Antibody variants against a DUF4362 domain-containing protein

The target was a DUF4362 domain-containing protein from Desulfitobacteriaceae, possibly a single domain of it. The site lay mostly on its strands, where aromatic and aliphatic side chains were mixed with charged ones, and extended into nearby loops.

Target sequence: MSLTACSALFPYYSSNKAIENGDVVVSGSKIYNIDKLDKFIDSINRGEKTKVQIDKYNIKNNPAMYIIEFDGKLLSYSFARPSDDDSKDILAGVNPEIEKASREENEDGINYYLTDNRGVKTCIFTVPK

Starting antibody Fv: VH: QVQLQESGPGLVKPSQTLSLTCTVSAYEQSLDDLWNWIRQHPGKGLEWIGYIDYSDTTNYNPSLKSRVTISRDTSKNQFSLKLSSVTAADTAVYYCARADIFDYIDSWGQGTTLTVSS VL: DIQMTQSPSSLSASVGDRVTITCRASQNIYYNLAWYQQKPGKVPKPLIYSASELESGVPSRFSGSGSGTDFTLTISSLQPEDVATYFCHQYSLNQSTFGAGTKLELK

This is the structural model for those sequences.
Amino acid sequence: MSLTACSALFPYYSSNKAIENGDVVVSGSKIYNIDKLDKFIDSINRGEKTKVQIDKYNIKNNPAMYIIEFDGKLLSYSFARPSDDDSKDILAGVNPEIEKASREENEDGINYYLTDNRGVKTCIFTVPK
Amino acid sequence: QVQLQESGPGLVKPSQTLSLTCTVSAYEQSLDDLWNWIRQHPGKGLEWIGYIDYSDTTNYNPSLKSRVTISRDTSKNQFSLKLSSVTAADTAVYYCARADIFDYIDSWGQGTTLTVSS
Amino acid sequence: DIQMTQSPSSLSASVGDRVTITCRASQNIYYNLAWYQQKPGKVPKPLIYSASELESGVPSRFSGSGSGTDFTLTISSLQPEDVATYFCHQYSLNQSTFGAGTKLELK
């Protein structure tokens, strides 16, 4: 079973279900399945196809869901909020070529970055201190 | 804390294109940020114009959509609004603002007044 | 498109009064509503998000309620510094619409 496709079609995708499916989940102050994000970073740096789903739940327990796929060269982003009725998975305008991925600790916590072939860094996740 | 500052010409003639820029302090590109333009007409309420996200995906107010372009320049920590074919009805205070991924606006710029006058 | 009807358009009250301001959405917006305070000559300031959640630093005399189409901002005991215009803001369905505002003044 696809861990994310079936869940994305429901009007409600609970954080418990997301955790069971192996998504990286932020709910309240807790982060679940962070090892999946570490593996995603490592796979990108080895040039290997990989994907990760990151679900961030607001105070009303509704998710914002990111699916990030790397095909070995190019990145695809999908973003959805199921409560919006018209949520779309669109990586508009640019499919960046990813040069590297990194994990950097600073005063805010541990930040996960993707750096594209233009040198642009995008923060895809922060583990707060 | 992110800080936003609008800049623009102050006065524009009818039929021209208005161009505004928002400079963002401590800008770091993130999946979670929505960069908005909002305006407030004299003596009236607020009107949302649109936003742009990290991937350059835009979402515009349907009533303005045919005249609006929002763009980013991450090398300058800026995002911009262009509104074409302006009329006196476009006279307003223009704000740039940050919203979270749930579209809640948590930070506003200072606002800049734009007057459309012949 | 979603229309927001905010009432009253203006309101006078005394210090200590309970003040209630309402917004009605033309269609179900679930809980996707915020309240903003704009003092004269100032930029809007967020007060409440997700219909009922108080923004950090906002005094506890402010509260929000409602879901679906009917929403209320309440000030339990009006203070002089609460003189402002208040706006509701819906952000459902990838749209953003503001109410027309309620100008709150002291008697």

All structures were predicted, and all effects on binding were computed from them rather than measured. Numbering ran sequentially along each chain, with no antibody scheme.

In our computational screen, heavy-chain D to Q at position 32 with Y to T at position 51 was predicted to leave binding about unchanged. In CDR-H1, D32 had formed a salt bridge with target K56 and a hydrogen bond with Y66, whereas neutral glutamine only rested against Y66. Position 51 made no lasting contact either way. The binder shifted and gained packing elsewhere, which may have offset the losses. Neither replacement was kept.

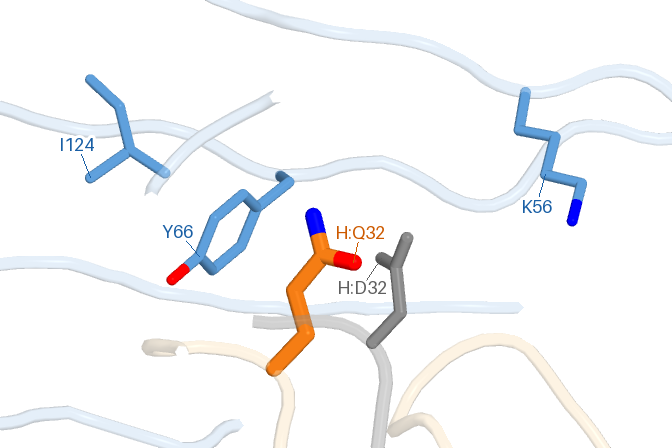
Heavy-chain D to Q at position 32 near target K56, Y66 and I124, with the old side chain gray, the new one orange and target residues blue. In every panel, a dashed line is a polar contact in that particular model; the text follows the consensus of the predictions, so the two can differ.

Here heavy-chain Q to P at position 29 with light-chain S to N at position 92 raised predicted binding. Proline gave up glutamine's hydrogen bond and packing with target T122 but kept the backbone hydrogen bond to C123. Light-chain position 92 stayed off the target. No new contact explained the gain, though proline may have stiffened CDR-H1. This variant became the baseline.

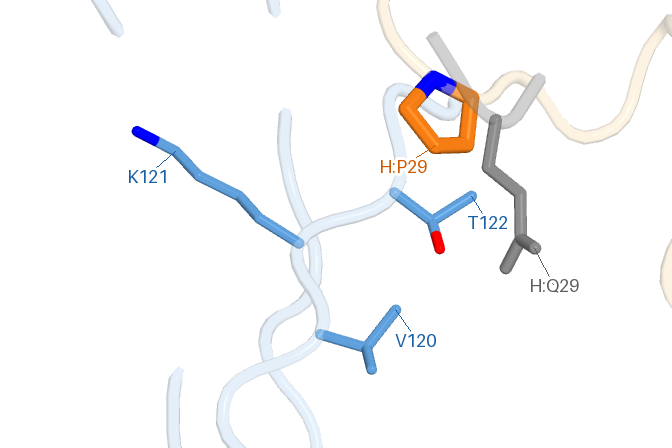
Heavy-chain Q to P at position 29 beside target V120, K121 and T122.

Heavy-chain P to I at position 29 and I to V at position 101, with light-chain N to Q at position 94, appeared highly detrimental to modelled binding. In CDR-H3, the shorter valine still met target A64, Y66 and F79 but no longer reached K56. Heavy-chain I29 kept the backbone bond, light-chain position 94 remained marginal, and heavy-chain S55 left target Y77. These small changes did not readily explain so large a loss.

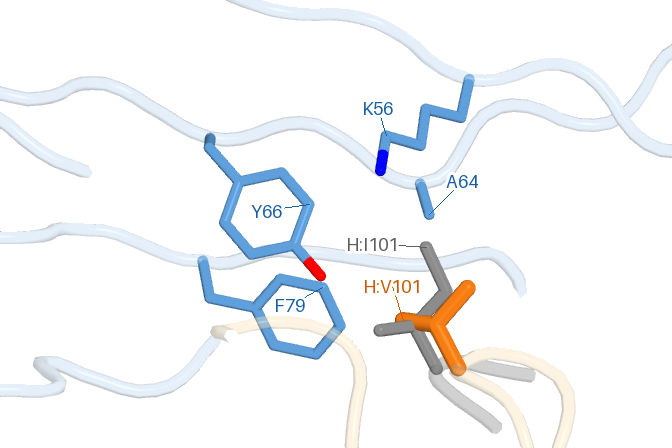
Heavy-chain I to V at position 101 among target K56, A64, Y66 and F79.

With heavy-chain E to V at position 28, L to I at position 31 and light-chain S to N at position 96 engineered in, the target was predicted to find the binder a much tighter partner. Valine exchanged a hydrogen bond to target Y113 for broader packing across Y113, K121 and T122, suggesting that this patch suited a nonpolar group. Isoleucine, like leucine, lay against target Y66, Y77 and I124, while light-chain N96 made no lasting contact. Both new CDR-H1 residues were beta-branched, which may have favored an extended backbone beside target C123. All three replacements entered the baseline.

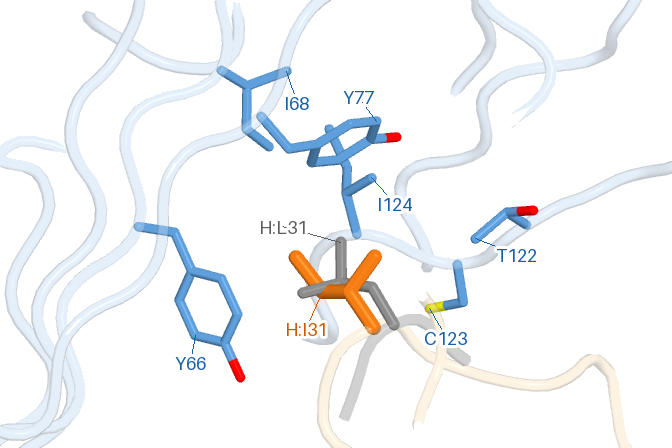
Heavy-chain L to I at position 31 near target Y66, Y77, C123 and I124.

The binder bearing heavy-chain D to E at position 32 and F to I at position 102 was predicted to stick less well than the baseline. Glutamate preserved the salt bridge to target K56 but lost the hydrogen bond to Y66. The F102 ring had covered target K56, N58, P63 and A64, whereas isoleucine only grazed the surface in a shifted complex. Either loss could have mattered.

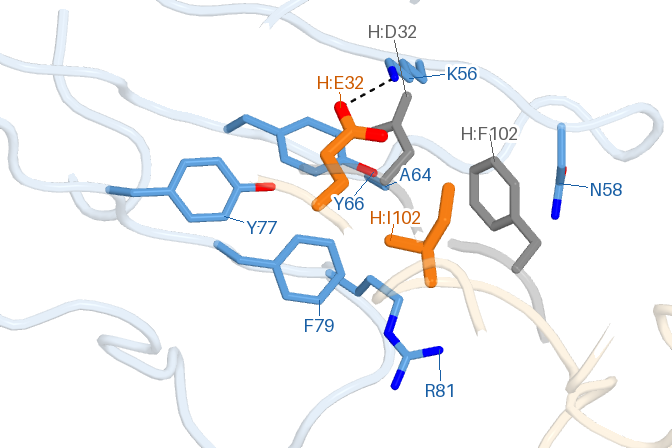
Heavy-chain F to I at position 102 and D to E at position 32 near target K56, N58, A64 and Y66.

Heavy-chain I to F at position 31 and F to L at position 102, with light-chain S to P at position 50, were predicted to weaken binding greatly. F31 reached additional target residues, I68 and F79, but the binder moved and L102 retained only target A64. Light-chain P50 lost serine's faint contact with target I59 and K60. Extra contacts in one loop evidently did not ensure a better interface.

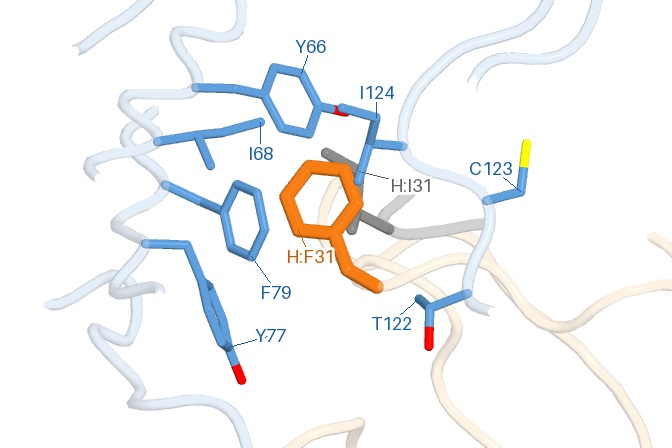
Heavy-chain I to F at position 31 among target Y66, I68, Y77, F79 and I124.

Here heavy-chain T to I at position 57 with light-chain N to Q at position 94 kept predicted binding roughly steady. The CDR-H2 side chain moved from target K88 to I90, a natural partner for isoleucine, while the longer light-chain amide lost its hydrogen bond to target R81. The effects may have been small or may have cancelled, and the baseline stood.

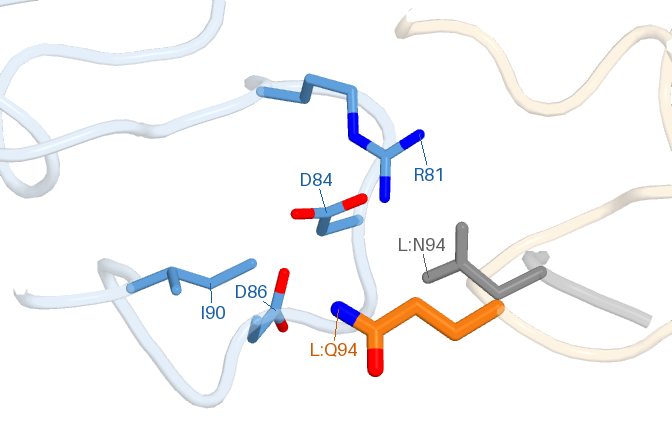
Light-chain N to Q at position 94 near target R81, D84 and D86.

Heavy-chain D to W at position 53 with D to A at position 56 appeared inconsequential for computed binding. Tryptophan abandoned a salt bridge with target K88 and spread over Y66, Y77, S78, F79 and I90. Alanine lost contact with target G93, and heavy-chain V28 came off target T122. The added packing may only have repaid these losses, and the variant was not kept.

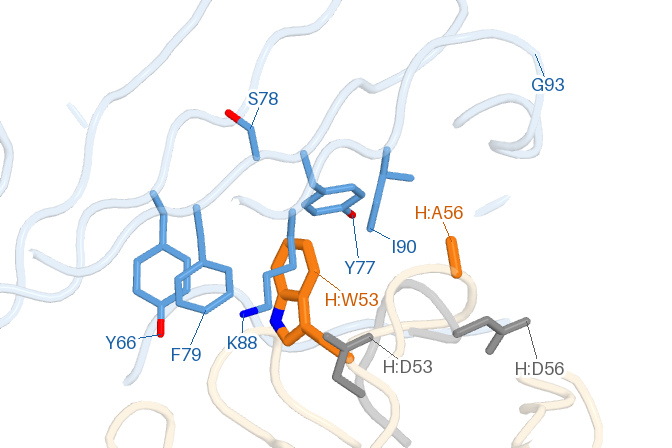
Heavy-chain D to W at position 53 and D to A at position 56 near target Y77, F79, K88, I90 and G93.

Once heavy-chain Y to E at position 54 and I to E at position 101 were introduced, the binder was expected to be a looser partner. Y54 had lain against target Y77, V94 and T122, but glutamate only brushed T122. E101 kept isoleucine's contacts, placing a charge beside nonpolar target A64 and F79. Lost aromatic packing and the cost of stripping water from a carboxylate were both plausible causes.

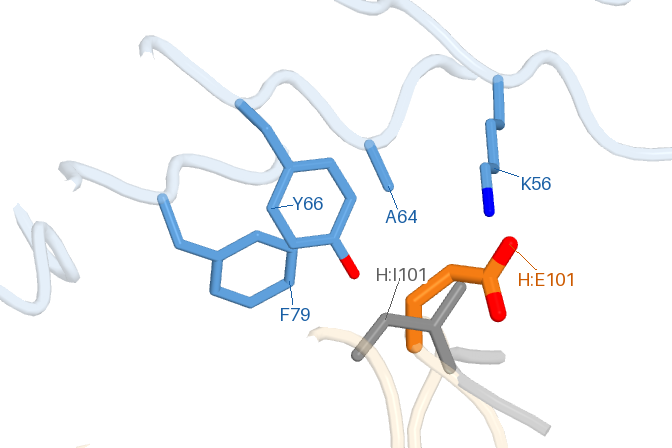
Heavy-chain I to E at position 101 among target K56, A64, Y66 and F79.

The binder bearing heavy-chain S to Y at position 55 and T to V at position 57, plus light-chain Y to F at position 31, was modelled to hold about as well as the baseline. Y55 turned glancing contacts into packing against target Y77, F79, K88 and I90, and V57 stayed on K88. Light-chain F31, lacking the hydroxyl, lost target K60. Gain and loss may have balanced, and nothing was carried forward.

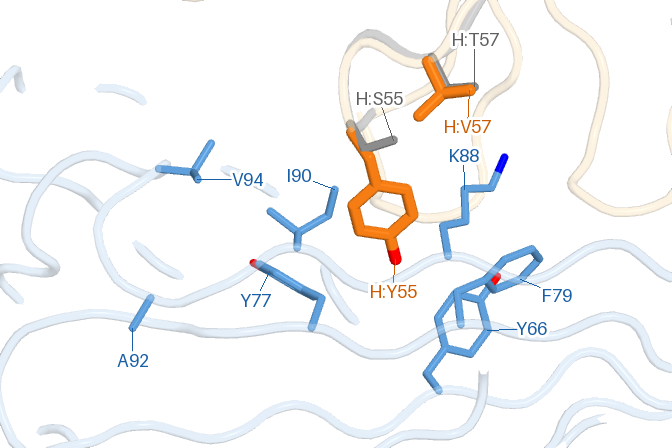
Heavy-chain S to Y at position 55 and T to V at position 57 near target Y77, F79, K88 and I90.

In our screen, heavy-chain S to A at position 55 with light-chain Y to K at position 31 was predicted to weaken binding sharply. Alanine, like serine, only skimmed the target. Lysine lost tyrosine's packing on target K60 and may have been repelled by it. The binder shifted, separating heavy-chain F102 from target P63 and light-chain E53 from target I59.

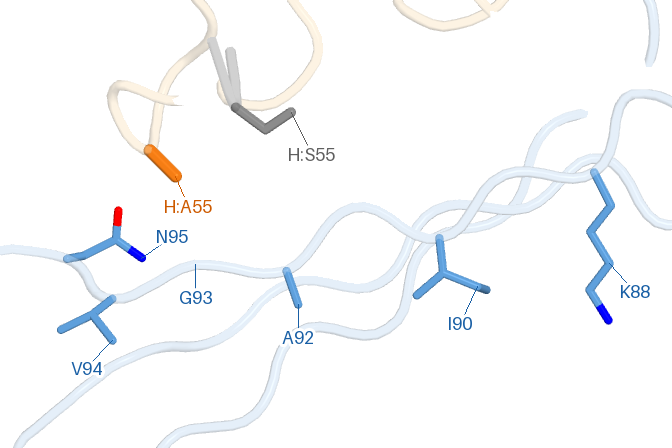
Heavy-chain S to A at position 55 near target K88, G93, V94 and N95.

Here heavy-chain V to E at position 28 and I to L at position 31, with light-chain N to Q at position 94, lowered predicted binding greatly. E28 regained its hydrogen bond to target Y113 but lost K121 and T122, L31 kept the same neighbors, and Q94 lost the bond to target R81. Since Q94 had been tolerated alongside heavy-chain I57, and light-chain N96 was still present, the CDR-H1 pair probably accounted for both this loss and the earlier gain.

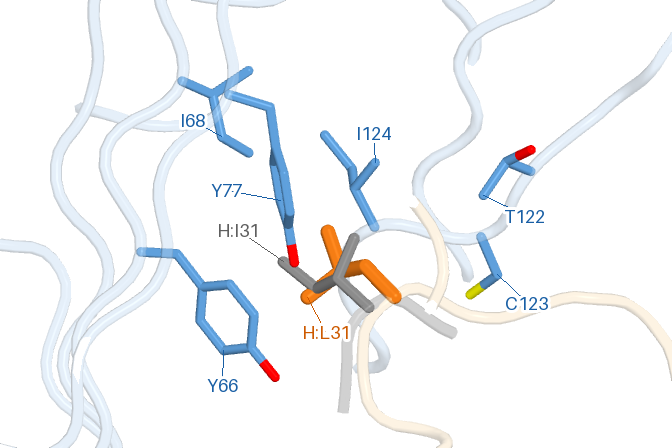
Heavy-chain I to L at position 31 near target Y66, Y77, C123 and I124.

Heavy-chain P to G at position 29 and D to I at position 32, with light-chain S to A at position 50, appeared very harmful to predicted binding. Glycine kept the backbone bond to target C123, but the binder moved and neighboring V28 lost target K121 and T122, consistent with a more flexible loop. Isoleucine could not form aspartate's polar bonds to target K56 and Y66, and light-chain A50 had no lasting contact.

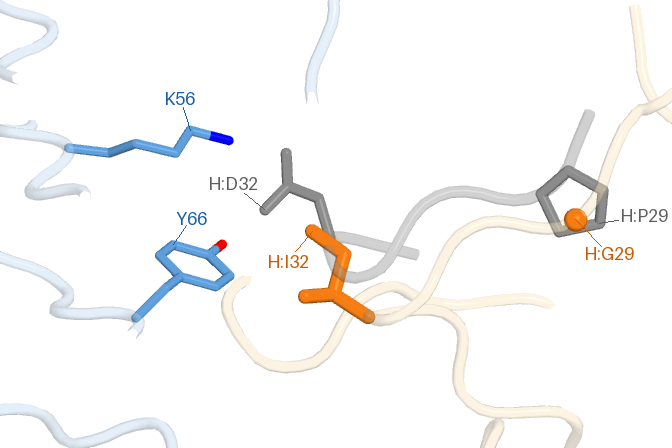
Heavy-chain D to I at position 32 and P to G at position 29, with target K56 and Y66.

With heavy-chain D to Q at position 53 and F to E at position 102 built in, the target was predicted to find an essentially unchanged partner. Q53 traded the salt bridge with target K88 for contact with F79. E102 replaced the ring's broad packing with a hydrogen bond to target N58 and a salt bridge to R81. Polar bonds thus seemed able to substitute for the ring, an option isoleucine and leucine had lacked. The baseline was retained.

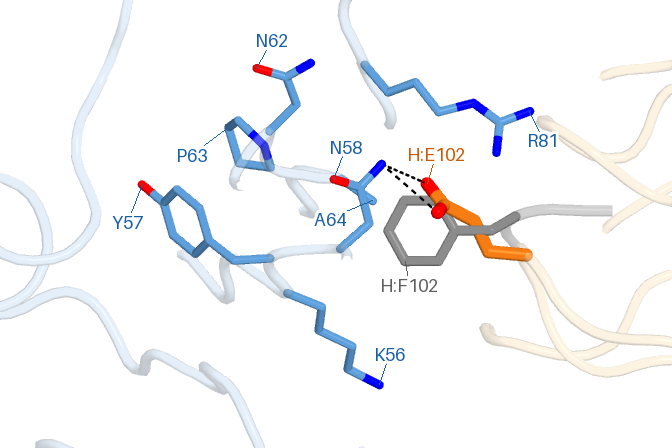
Heavy-chain F to E at position 102 near target K56, N58, A64 and R81.

The binder bearing heavy-chain I to F at position 31 and light-chain N to R at position 94 was computed to stick worse than the baseline. F31 added target I68, L75 and T122 to its neighbors, and R94 swapped a hydrogen bond with target R81 for a salt bridge with D89. The contacts alone did not explain the decline, but both F31 variants shifted the binder, suggesting that the ring was too bulky.

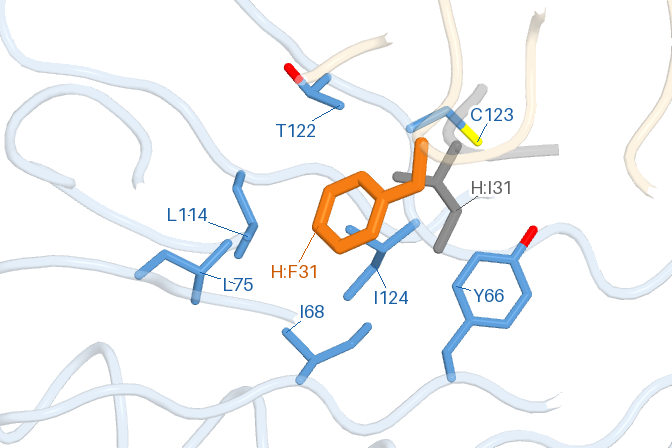
Heavy-chain I to F at position 31 among target Y66, I68, L75, T122 and I124.

In our computational screen, heavy-chain S to R at position 30 with light-chain N to Y at position 32 was predicted to strengthen binding. Serine had hydrogen-bonded to the backbone of target C123. The longer arginine lay along C123 and bonded to T126, despite approaching the target's positive K56. Light-chain Y32 rested against target R81, where asparagine had made no lasting contact. The binder also resettled, bringing heavy-chain I31 and D32 onto target F79. Neither replacement could be credited alone, and both entered the baseline.

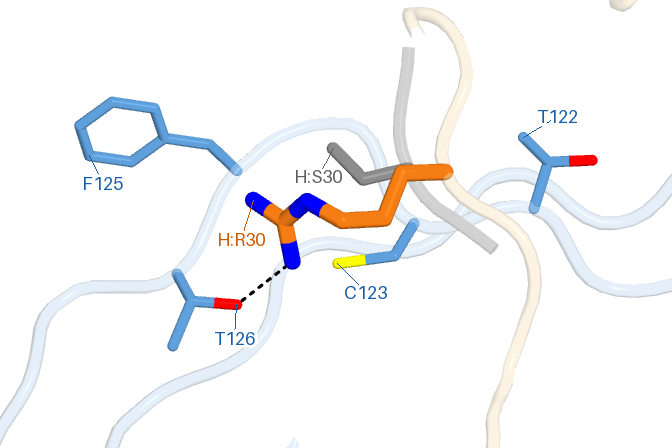
Heavy-chain S to R at position 30 beside target T122, C123, F125 and T126.

Here heavy-chain P to I at position 29 with T to V at position 57 left predicted binding about level. I29 preserved the backbone bond to target C123, and position 57 was off the target before and after. Light-chain Y30 lost a hydrogen bond to target D85, and the variant was not adopted. With heavy-chain I29 and light-chain Q94 each tolerated in other settings, heavy-chain V101 became the likeliest, though unproven, cause of their earlier joint loss.

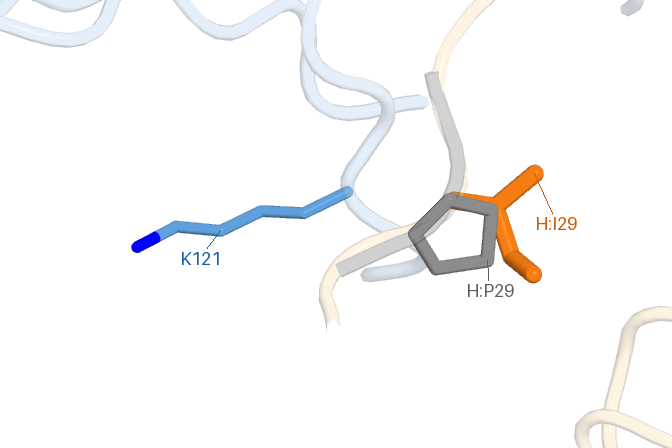
Heavy-chain P to I at position 29 beside target K121.

The best design overall carried heavy-chain V28, P29, R30 and I31 with light-chain Y32, N92 and N96, and was predicted to bind far better than the starting antibody.

Final sequence: VH: QVQLQESGPGLVKPSQTLSLTCTVSAYVPRIDDLWNWIRQHPGKGLEWIGYIDYSDTTNYNPSLKSRVTISRDTSKNQFSLKLSSVTAADTAVYYCARADIFDYIDSWGQGTTLTVSS VL: DIQMTQSPSSLSASVGDRVTITCRASQNIYYYLAWYQQKPGKVPKPLIYSASELESGVPSRFSGSGSGTDFTLTISSLQPEDVATYFCHQYNLNQNTFGAGTKLELK

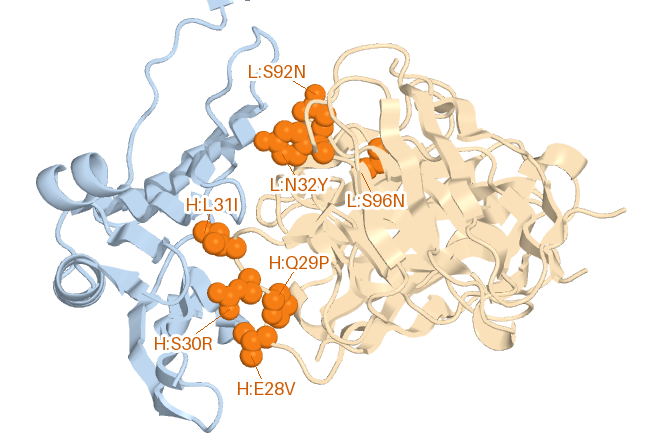
The final complex, with the target pale blue, the binder pale orange and side chains that differ from the start shown as orange spheres.

The predictions favored a CDR-H1 whose backbone paired with target C123 through heavy-chain positions 29 and 31, with beta-branched nonpolar side chains at 28 and 31. Proline or isoleucine served at 29, and aspartate at 32 paired with target K56. Heavy-chain R30 and light-chain Y32 were favored together, reaching target T126 and R81. Heavy-chain Y54 and I101 supplied packing around target Y77 and F79, while position 102 accepted phenylalanine or, in one combination, a glutamate with polar partners. Light-chain Y31 and E53 held target K60.

The disfavored variants carried phenylalanine at heavy-chain 31, glycine at 29 with isoleucine at 32, aliphatic residues at 102, valine at 101, glutamates at 54 and 101, or lysine at light-chain 31, although each was tested only in combination. Larger aromatic residues in CDR-H2 added contacts without any predicted gain for the variants carrying them.